# Editing a minibinder against a Clostridium flavodoxin family protein

The target was a flavodoxin family protein from Clostridium.

Target sequence: MDDVKILVVFFSKTGNTKQVAESISKSFNCDIEEIKEKESRKGIFKNIIEIKNAILGNKTTICKTEKDPSKYDVVIIGTPVWASHITPAIRTYISENKDKIKCTAFFNTHGAEKPREIKAFKDVESITGKRIKALMDISKAEIKNGDYKKKIEIFRADLIEYIK

Starting binder: MRSLREEVIEARRELLRLFVRRYDGEERGVPVPRPVPELSEEELQEALREYLERHGSEDHEDVLRLA

Modelled complex:
């Protein structure tokens, strides 16, 4: 683990994904970068458009990133789930950087208490053409009660197993 | 020139029409009667809400509560 360079890249609208990303960065002692949309407009109209763009698989304009993903052995992608998809900001990031990412791991945050299926990872595999090496789905409830920290350790173990 | 309220109503209708076209019945994990065009806007909003909740969508509580 210590000689593997890892970057966590995430988008967060309401803070849940950010909290998980920061916990991963602390637990793994790795670099982190938040993806920001260039447009910061708020309100119900924007929220409707966000869902529409997620369903359509649309991209958005993101701010320039500071970390070069090609310098890392693993890039961990983090996003909230929007309408069973990744966010447009994360879609943009992955699309622009897919040829620079050597190995992809993925986590999402979601609002379901009893989900039947969380499919957002399929967007990542479709864009990159590569299998995700470790996957973690985290609910709002698991963030609130702290159980997500146990999931981070399982996620870590999965990454260590792949790297070996 | 449309008011902000009218823009929101139209955007919601566009979202609901897109949802119907993109996510048919059983594939969405929420039963939607066929033919889908016979559903009221209220029935479509409820189907969208159930789909988004079942598949773990987050961040957009205000959209889920639109009448």
């Amino acid at each position: 683990m210590d000689d593997v360079k890892i970057l966590v890249v995430f988008f967060s609208k309401t803070g849940n994904t950010k909290q998980v990303a920061e916990s991963i960065s602390k637990s793994f002692n790795c670099d982190i970068e938040e993806i920001k949309e260039k447009e910061s407009r708020k309100g119900i109209f924007k929220n409707i458009i966000e869902i529409k763009n997620a369903i359509l698989g649309n991209k958005t304009t993101i701010c320039k990133t500071e970390k070069d993903p090609s310098k890392y052995d693993v890039v961990i992608i983090g996003t909230p789930v929007w309408a069973s998809h990744i966010t447009p900001a994360i879609r943009t990031y992955i699309s622009e950087n897919k040829d620079k990412i050597k190995c992809t791991a993925f986590f999402n945050t979601h609002g379901a208490e009893k989900p039947r299926e969380i499919k957002a990872f399929k967007d990542v595999e479709s864009i990159t053409g590569k299998r995700i090496k470790a996957l973690m789905d985290i609910s709002k409830a698991e963030i609130k009660n702290g159980d997500y920290k146990k999931k981070i350790e399982i996620f870590r173990a999965d990454l260590i197993e792949y790297i070996k | 020139m449309r008011s902000l309220r009218e823009e929101v109503i139209e955007a919601r209708r566009e979202l609901l029409r897109l949802f119907v076209r993109r996510y048919d019945g059983e594939e969405r994990g929420v039963p939607v009667p066929r033919p889908v065009p016979e559903l009221s806007e209220e029935e479509l909003q409820e189907a969208l809400r159930e789909y988004l909740e079942r598949h773990g969508s987050e961040d957009h509580e205000d959209v889920l509560r639109l009448a």

All structures and changes in binding described here were predicted by computer, and none was measured.

## Trial 1

L15A+L18A+L52Y changed three binder leucines. In the first helix, L15 lay against target I48, I51 and K52, and L18 against target K52, I55 and L56. L52, in the second helix, touched target A83.

Computed binding went down sharply, and the starting design remained the reference, the best design so far. The variant could not be placed reliably on the target. The alanines probably left hydrophobic gaps, though the tyrosine may also have interfered.

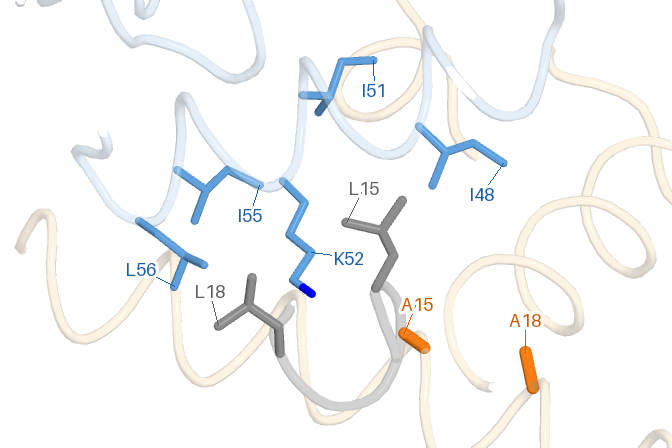
L15A and L18A near target I48, I51, K52, I55 and L56, with old side chains gray, new ones orange and target residues blue. Each close-up shows one of several predicted models, with close polar atoms joined by dashes; a bond that most other predictions lack is treated as absent in the text.

## Trial 2

L66I altered a leucine near the binder's C-terminus that rested on target I44 and I48.

The edit sent computed binding down and was discarded. I66 made no lasting contact with the target. Isoleucine branches closer to the backbone, which may have spoiled the fit despite its similar hydrophobicity.

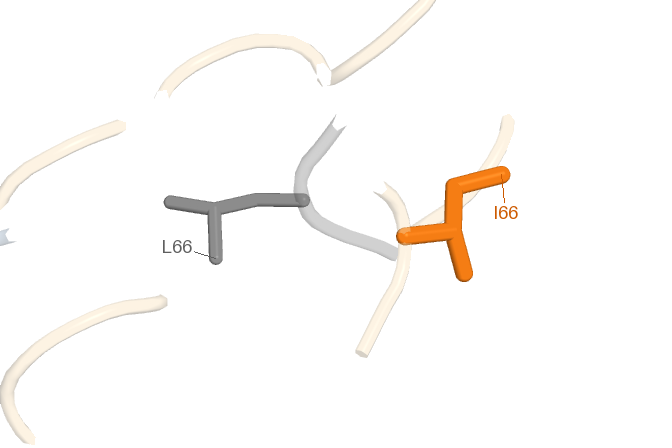
L66I, with the old binder overlaid on the new pose and no target residue near enough to draw.

## Trial 3

L15R put arginine in place of the binder leucine nestled against target I48, I51 and K52.

Computed binding went down steeply, and no dependable complex emerged. A positive charge was probably unwelcome among isoleucines and beside a lysine.

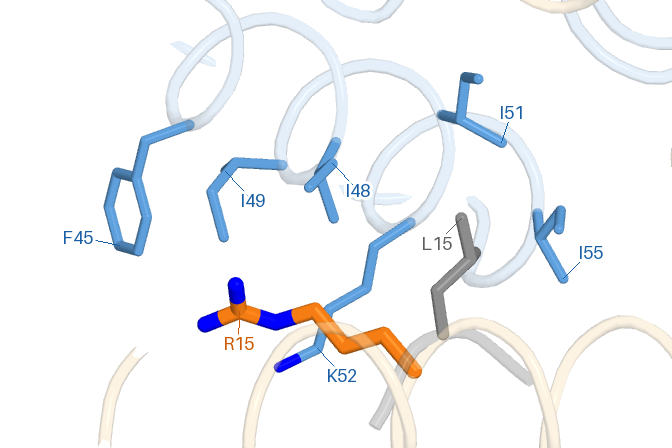
L15R overlaid on the earlier pose, near target I48, I51 and K52.

## Trial 4

E58R reversed a charge in the loop following the binder's second helix. E58 sat against target P80, T109 and H110, hydrogen-bonded to T109 and the H110 backbone, and paired its own backbone with that of target V81.

Down went computed binding, by a wide margin, leaving the binder's position uncertain. Arginine is longer and donates hydrogen bonds where glutamate accepts them, so it likely mismatched this pocket.

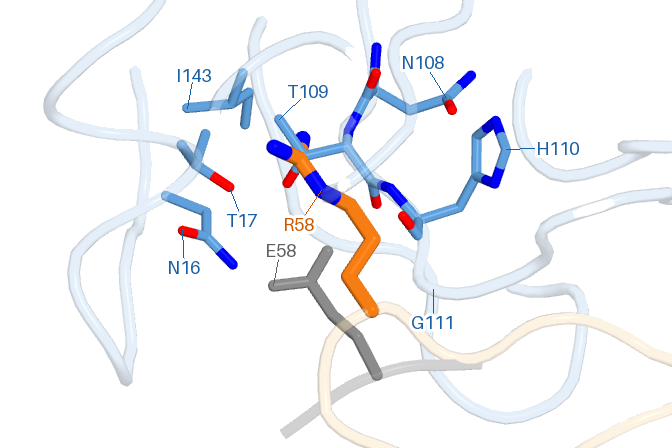
E58R overlaid on the earlier pose, near target N16, T109, H110 and G111.

## Trial 5

R54Q neutralized an arginine in the binder's second helix that lay close to the similarly charged target R116.

Computed binding held about level, and the reference was retained. Q54 formed a backbone-to-backbone hydrogen bond with target R116, while binder V63 lost touch with target I44. The repulsion may have cost little, or these shifts may have cancelled out.

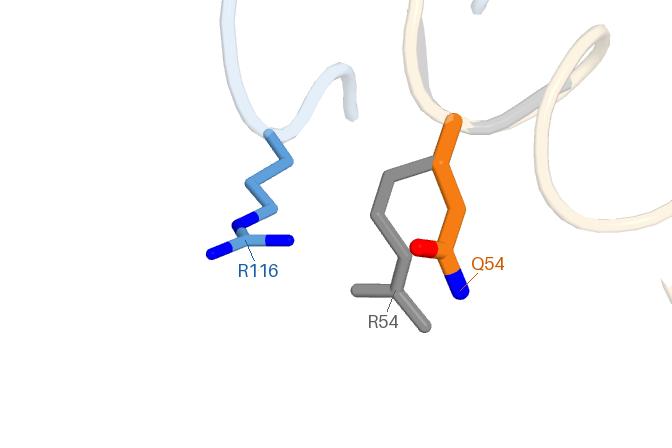
R54Q beside target R116.

## Trial 6

L15P+Y51F+D59Y touched both binder helices and the C-terminal loop. L15 met target I48, I51 and K52, and Y51 only grazed target A83 and S84. D59 lay against target K13, T14 and W82, hydrogen-bonding to the latter two.

The combination drove computed binding far down, with no trustworthy pose. Proline could have disrupted the helix, and tyrosine could have crowded the aspartate's site, but the effects were not separable.

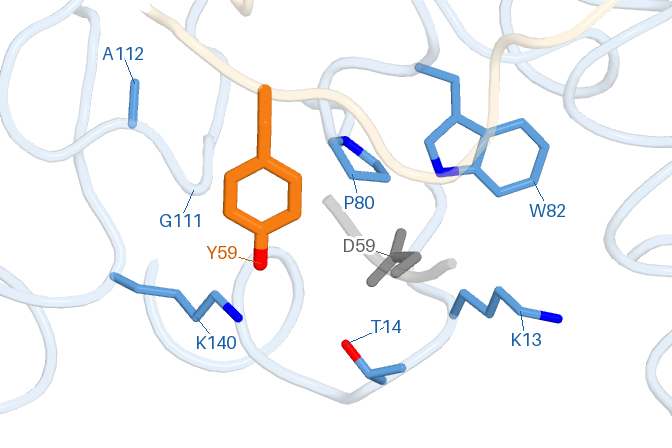
D59Y overlaid on the earlier pose, near target K13, T14, P80 and W82.

## Trial 7

E58I gave a nonpolar side chain to the binder glutamate that hydrogen-bonded with target T109 and the H110 backbone.

Again computed binding went down heavily, and the placement was unreliable. With both arginine and isoleucine faring badly here, the pocket appeared to need glutamate's ability to accept hydrogen bonds.

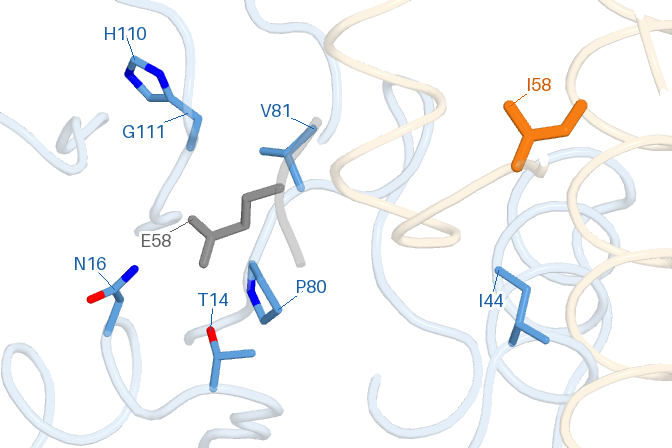
E58I overlaid on the earlier pose, near target P80, V81, H110 and G111.

## Trial 8

L15D+S57T+E58R combined a helix edit with two in the loop. Binder L15 contacted target I48, I51 and K52, while E58 occupied the target's T109 pocket. Binder S57 leaned on target W82 and hydrogen-bonded to the backbone of target A83.

Computed binding went a long way down, and no convincing arrangement was found. E58R alone had been enough for such a loss, so little could be learned about S57T.

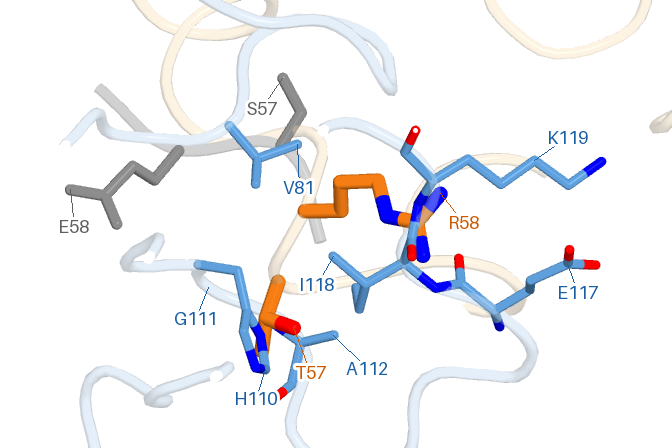
E58R and S57T overlaid on the earlier pose, near target V81, H110, G111 and A112.

## Trial 9

L15D was next tried alone, replacing the binder leucine that faced target I48, I51 and K52.

This also pushed computed binding down severely, without a reliable pose. Even with target K52 nearby, a negative charge did no better than a positive one, suggesting that this site wanted nonpolar bulk.

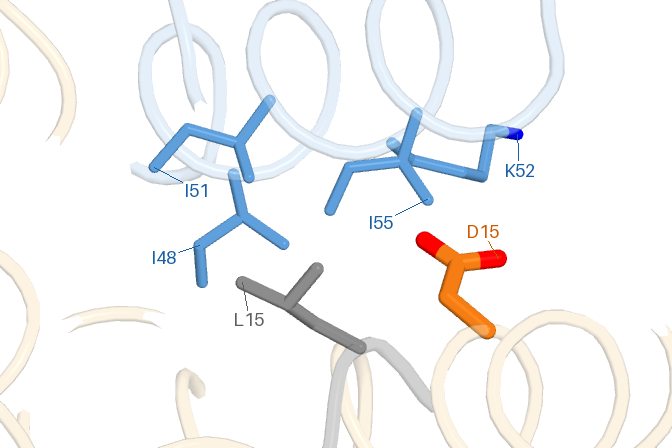
L15D among target I48, I51, K52 and I55.

## Trial 10

L18A+D59E+H60L shortened binder L18, which touched target K52, I55 and L56, and lengthened D59, which hydrogen-bonded to target T14 and W82. It also replaced binder H60, which sat among target N47, E50, I51 and W82 and hydrogen-bonded to E50.

Computed binding went down greatly. The modelled complex was too uncertain to read contacts from, and lost packing or disturbed hydrogen bonds could each have contributed.

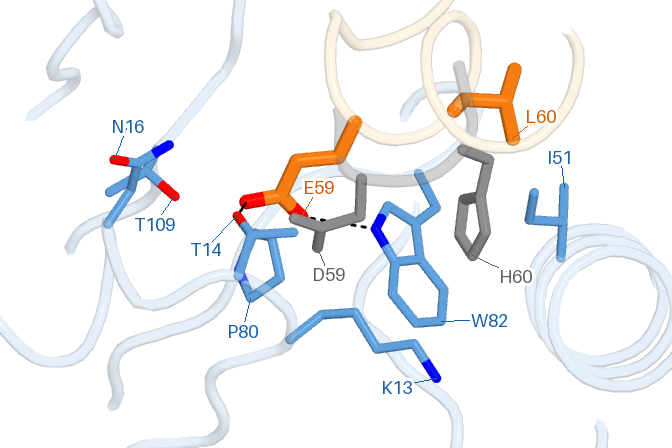
D59E and H60L near target K13, T14, I51 and W82.

## Trial 11

D59G removed the binder side chain that lay against target K13 and hydrogen-bonded to target T14 and W82.

Computed binding went down, so the reference stood. G59 merely brushed target K13, T14 and N47. Binder E58 picked up a hydrogen bond to target T14 but left P80, and binder G56 and S57 lost their hydrogen bonds to target G111 and A83. The aspartate seemed to help hold the surrounding loop in position.

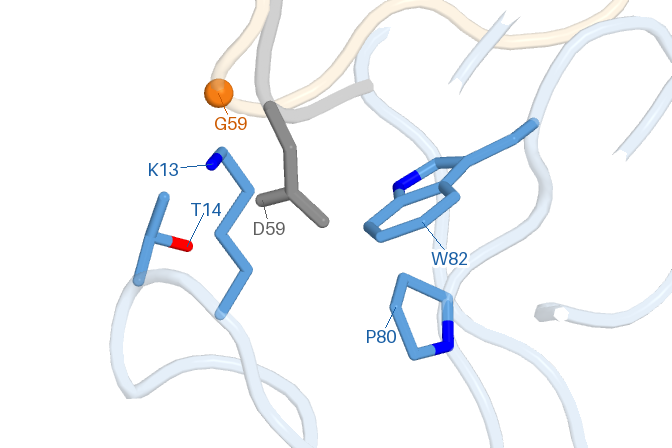
D59G near target K13, T14, P80 and W82.

## Trial 12

H60I replaced the binder histidine that hydrogen-bonded to target E50 and touched target N47, I51 and W82.

The swap brought computed binding down drastically, and the binder had no well-defined position. Isoleucine offers neither a flat ring nor a hydrogen-bond donor, and this partly polar site may have required both.

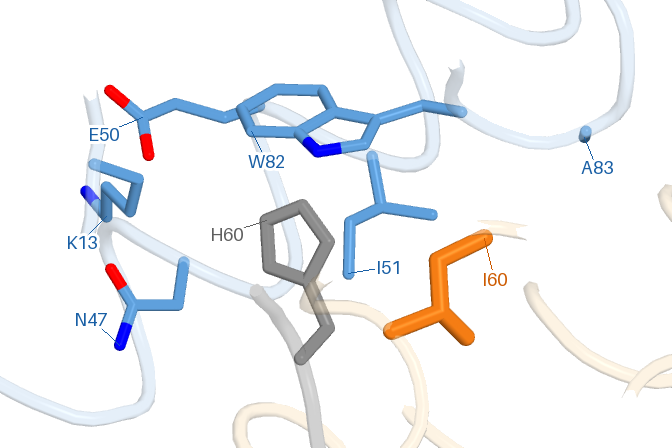
H60I near target N47, E50, I51 and W82.

## Trial 13

L18N+Y23F+D62I changed binder L18, which met target K52, I55 and L56, and binder Y23, which hydrogen-bonded to target H85. The third position, D62, touched target I44 and hydrogen-bonded to target N47.

Computed binding went down by a large amount, with no credible pose. The edits made a hydrophobic contact polar and removed hydrogen-bonding groups elsewhere, and any of these might have mattered.

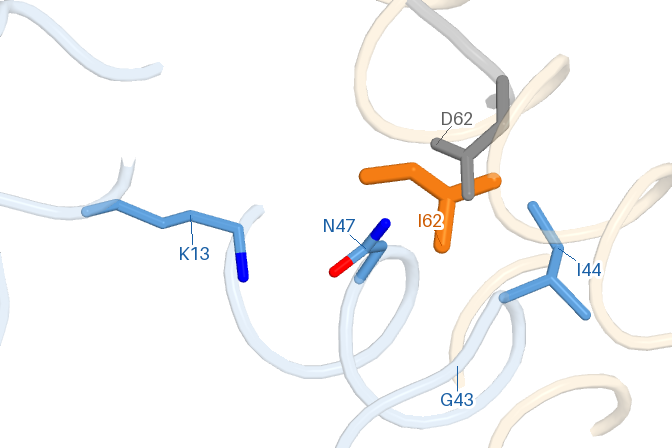
D62I overlaid on the earlier pose, near target K13, I44 and N47.

## Trial 14

D62M changed only the binder's loop aspartate beside target I44 and N47.

This one edit took computed binding far down and left the pose in doubt. Methionine might have suited target I44, but, like isoleucine, it was probably no substitute for the hydrogen bond to target N47.

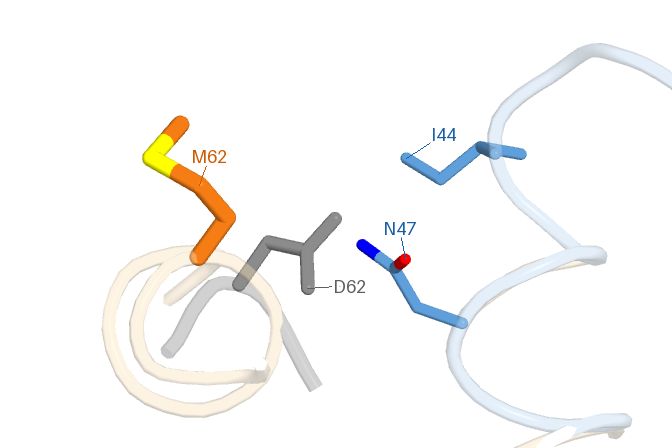
D62M beside target I44 and N47.

## Trial 15

L4E placed a charge near the start of the binder's first helix, where leucine had no consistent contact with the target.

Computed binding went up, and this variant became the reference. E4 likewise stayed clear of the target. Elsewhere, binder E7 reached target F45 and the backbone of binder H55 hydrogen-bonded to target S84, although binder L66 left target I44 and binder E53 neared the like-charged target E113. The contacts did not clearly explain the gain. Glutamate often stabilizes the beginning of a helix, which may have helped indirectly.

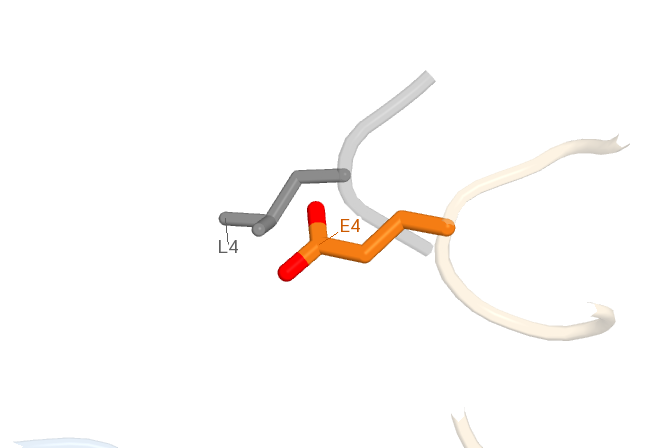
L4E, with the old binder overlaid on the new pose and no target residue near enough to draw.

## Trial 16

L15V+R28L+E58D shortened binder L15, beside target I48, I51 and K52, and replaced binder R28, a loop residue hydrogen-bonded to target S84. It also shortened binder E58, whose hydrogen-bond partners now included target N16 as well as T109.

Computed binding went down sharply, and the L4E design remained the reference. V15 kept the leucine's partners, but L28 lost hold of the target and D58 only skimmed target V81, W82, H110 and G111. Binder L18 and F19 also slipped off target I55 and I51, respectively. Aspartate may have been too short for the pocket, though its effect was not isolated.

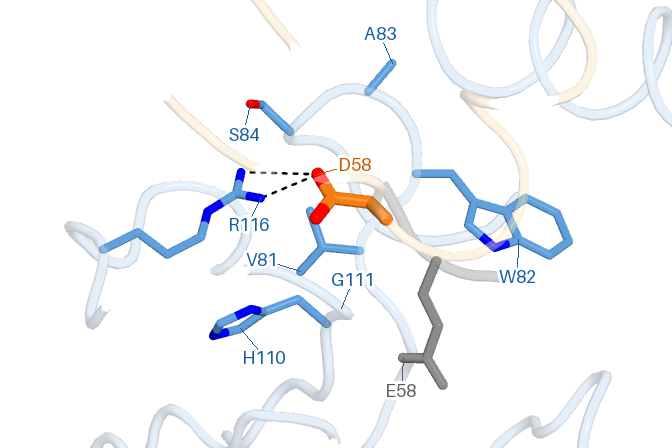
E58D near target V81, W82, H110 and G111.

## Trial 17

Q45L replaced a glutamine in the binder's second helix that had no regular contact with the target.

Computed binding went down, and the edit was set aside. L45 stayed away from the target too. Binder L52 gained contact with target A83, but binder F19 lost target I51, I55 and A83, hinting at an indirect shift in how the helices sat.

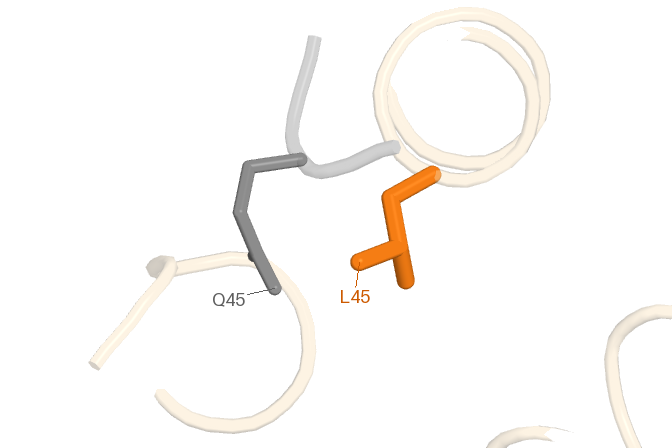
Q45L, with no target residue near enough to draw.

## Trial 18

A11M+R12K+Q45L paired the previous edit with two in the binder's first helix. A11 touched target F45 and I48, R12 lightly brushed target I44 and I48, and Q45 lay away from the interface.

Computed binding went up substantially, and all three edits joined L4E in the new reference. M11 kept the alanine's partners and extended to target I49, while K12 settled against target I44 and I48. L45 still made no contact. Binder E4 and Y23 also reached target F45 and I55, respectively. Since Q45L alone had been unfavorable, fuller coverage of the hydrophobic patch by M11, K12 or both was the likeliest explanation.

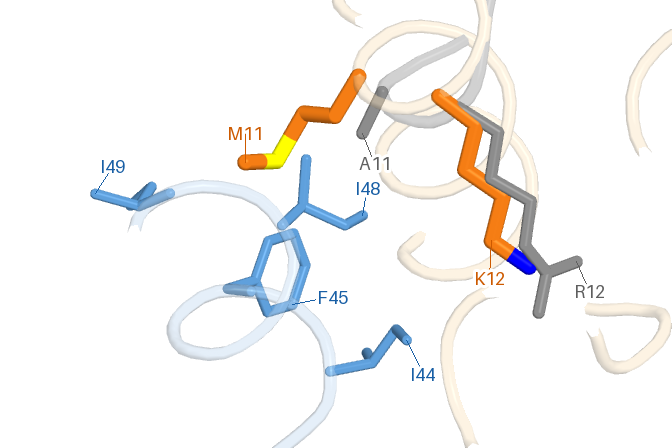
A11M and R12K near target I44, F45, I48 and I49.

## Trial 19

M11K exchanged the binder methionine lying across target F45, I48 and I49 for a similarly long but charged residue.

With lysine, computed binding went down, and M11 was kept. K11 still touched target F45 and I48 but no longer I49, while binder K12 lost target I48 and binder Y23 lost target I55. Length alone seemed insufficient, with a nonpolar tip better suited to this surface.

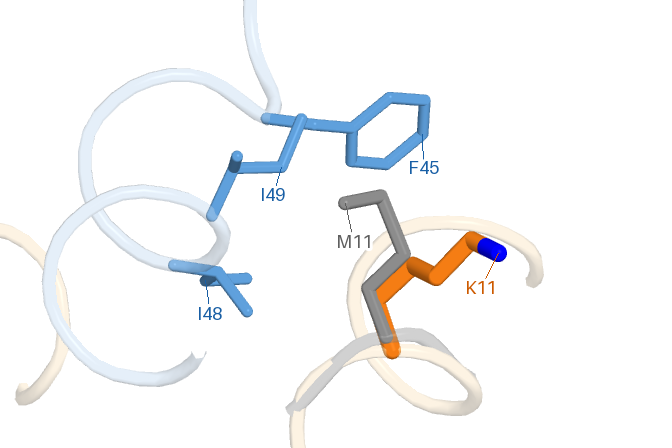
M11K near target F45, I48 and I49.

## The resulting design and what the target wants

The best design came from trial 18 and carried L4E+A11M+R12K+Q45L. Its computed binding was far above that of the start, and its interface was predicted with confidence.

Final binder: MRSEREEVIEMKRELLRLFVRRYDGEERGVPVPRPVPELSEEELLEALREYLERHGSEDHEDVLRLA

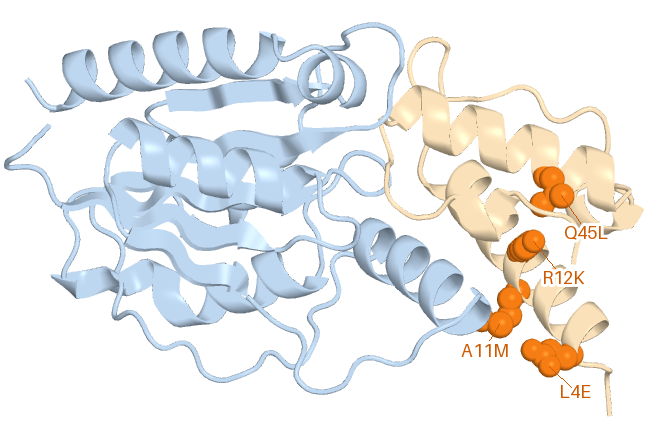
The whole final complex, with the target pale blue, the binder pale orange and the side chains that differ from the start as orange spheres.

The predictions favored broad nonpolar coverage of the target's helical patch of I44, F45, I48, I49, I51, I55 and L56. Binder V8, M11, L15, L18, F19 and V63 supplied much of it, helped by K12. Position 11 did best with a long, uncharged side chain, and position 15 with leucine. Leucine 18 looked worth keeping, though it was only ever changed alongside other residues.

In the binder's C-terminal loop, the predictions favored specific polar residues: glutamate at 58 for target N16 and T109, aspartate at 59 for target T14 and W82, and histidine at 60 for target E50. Aspartate was also preferred at 62, although its hydrogen bond to target N47 was absent from the final model.

The changes to avoid, by these predictions, were charges at binder positions 11 and 15, hydrophobic replacements at 58, 60 and 62, charge reversal at 58, and loss of the side chain at 59. Even a mild swap such as L66I could cost predicted binding, and positions without steady target contact, such as 4 and 45, could move it in either direction.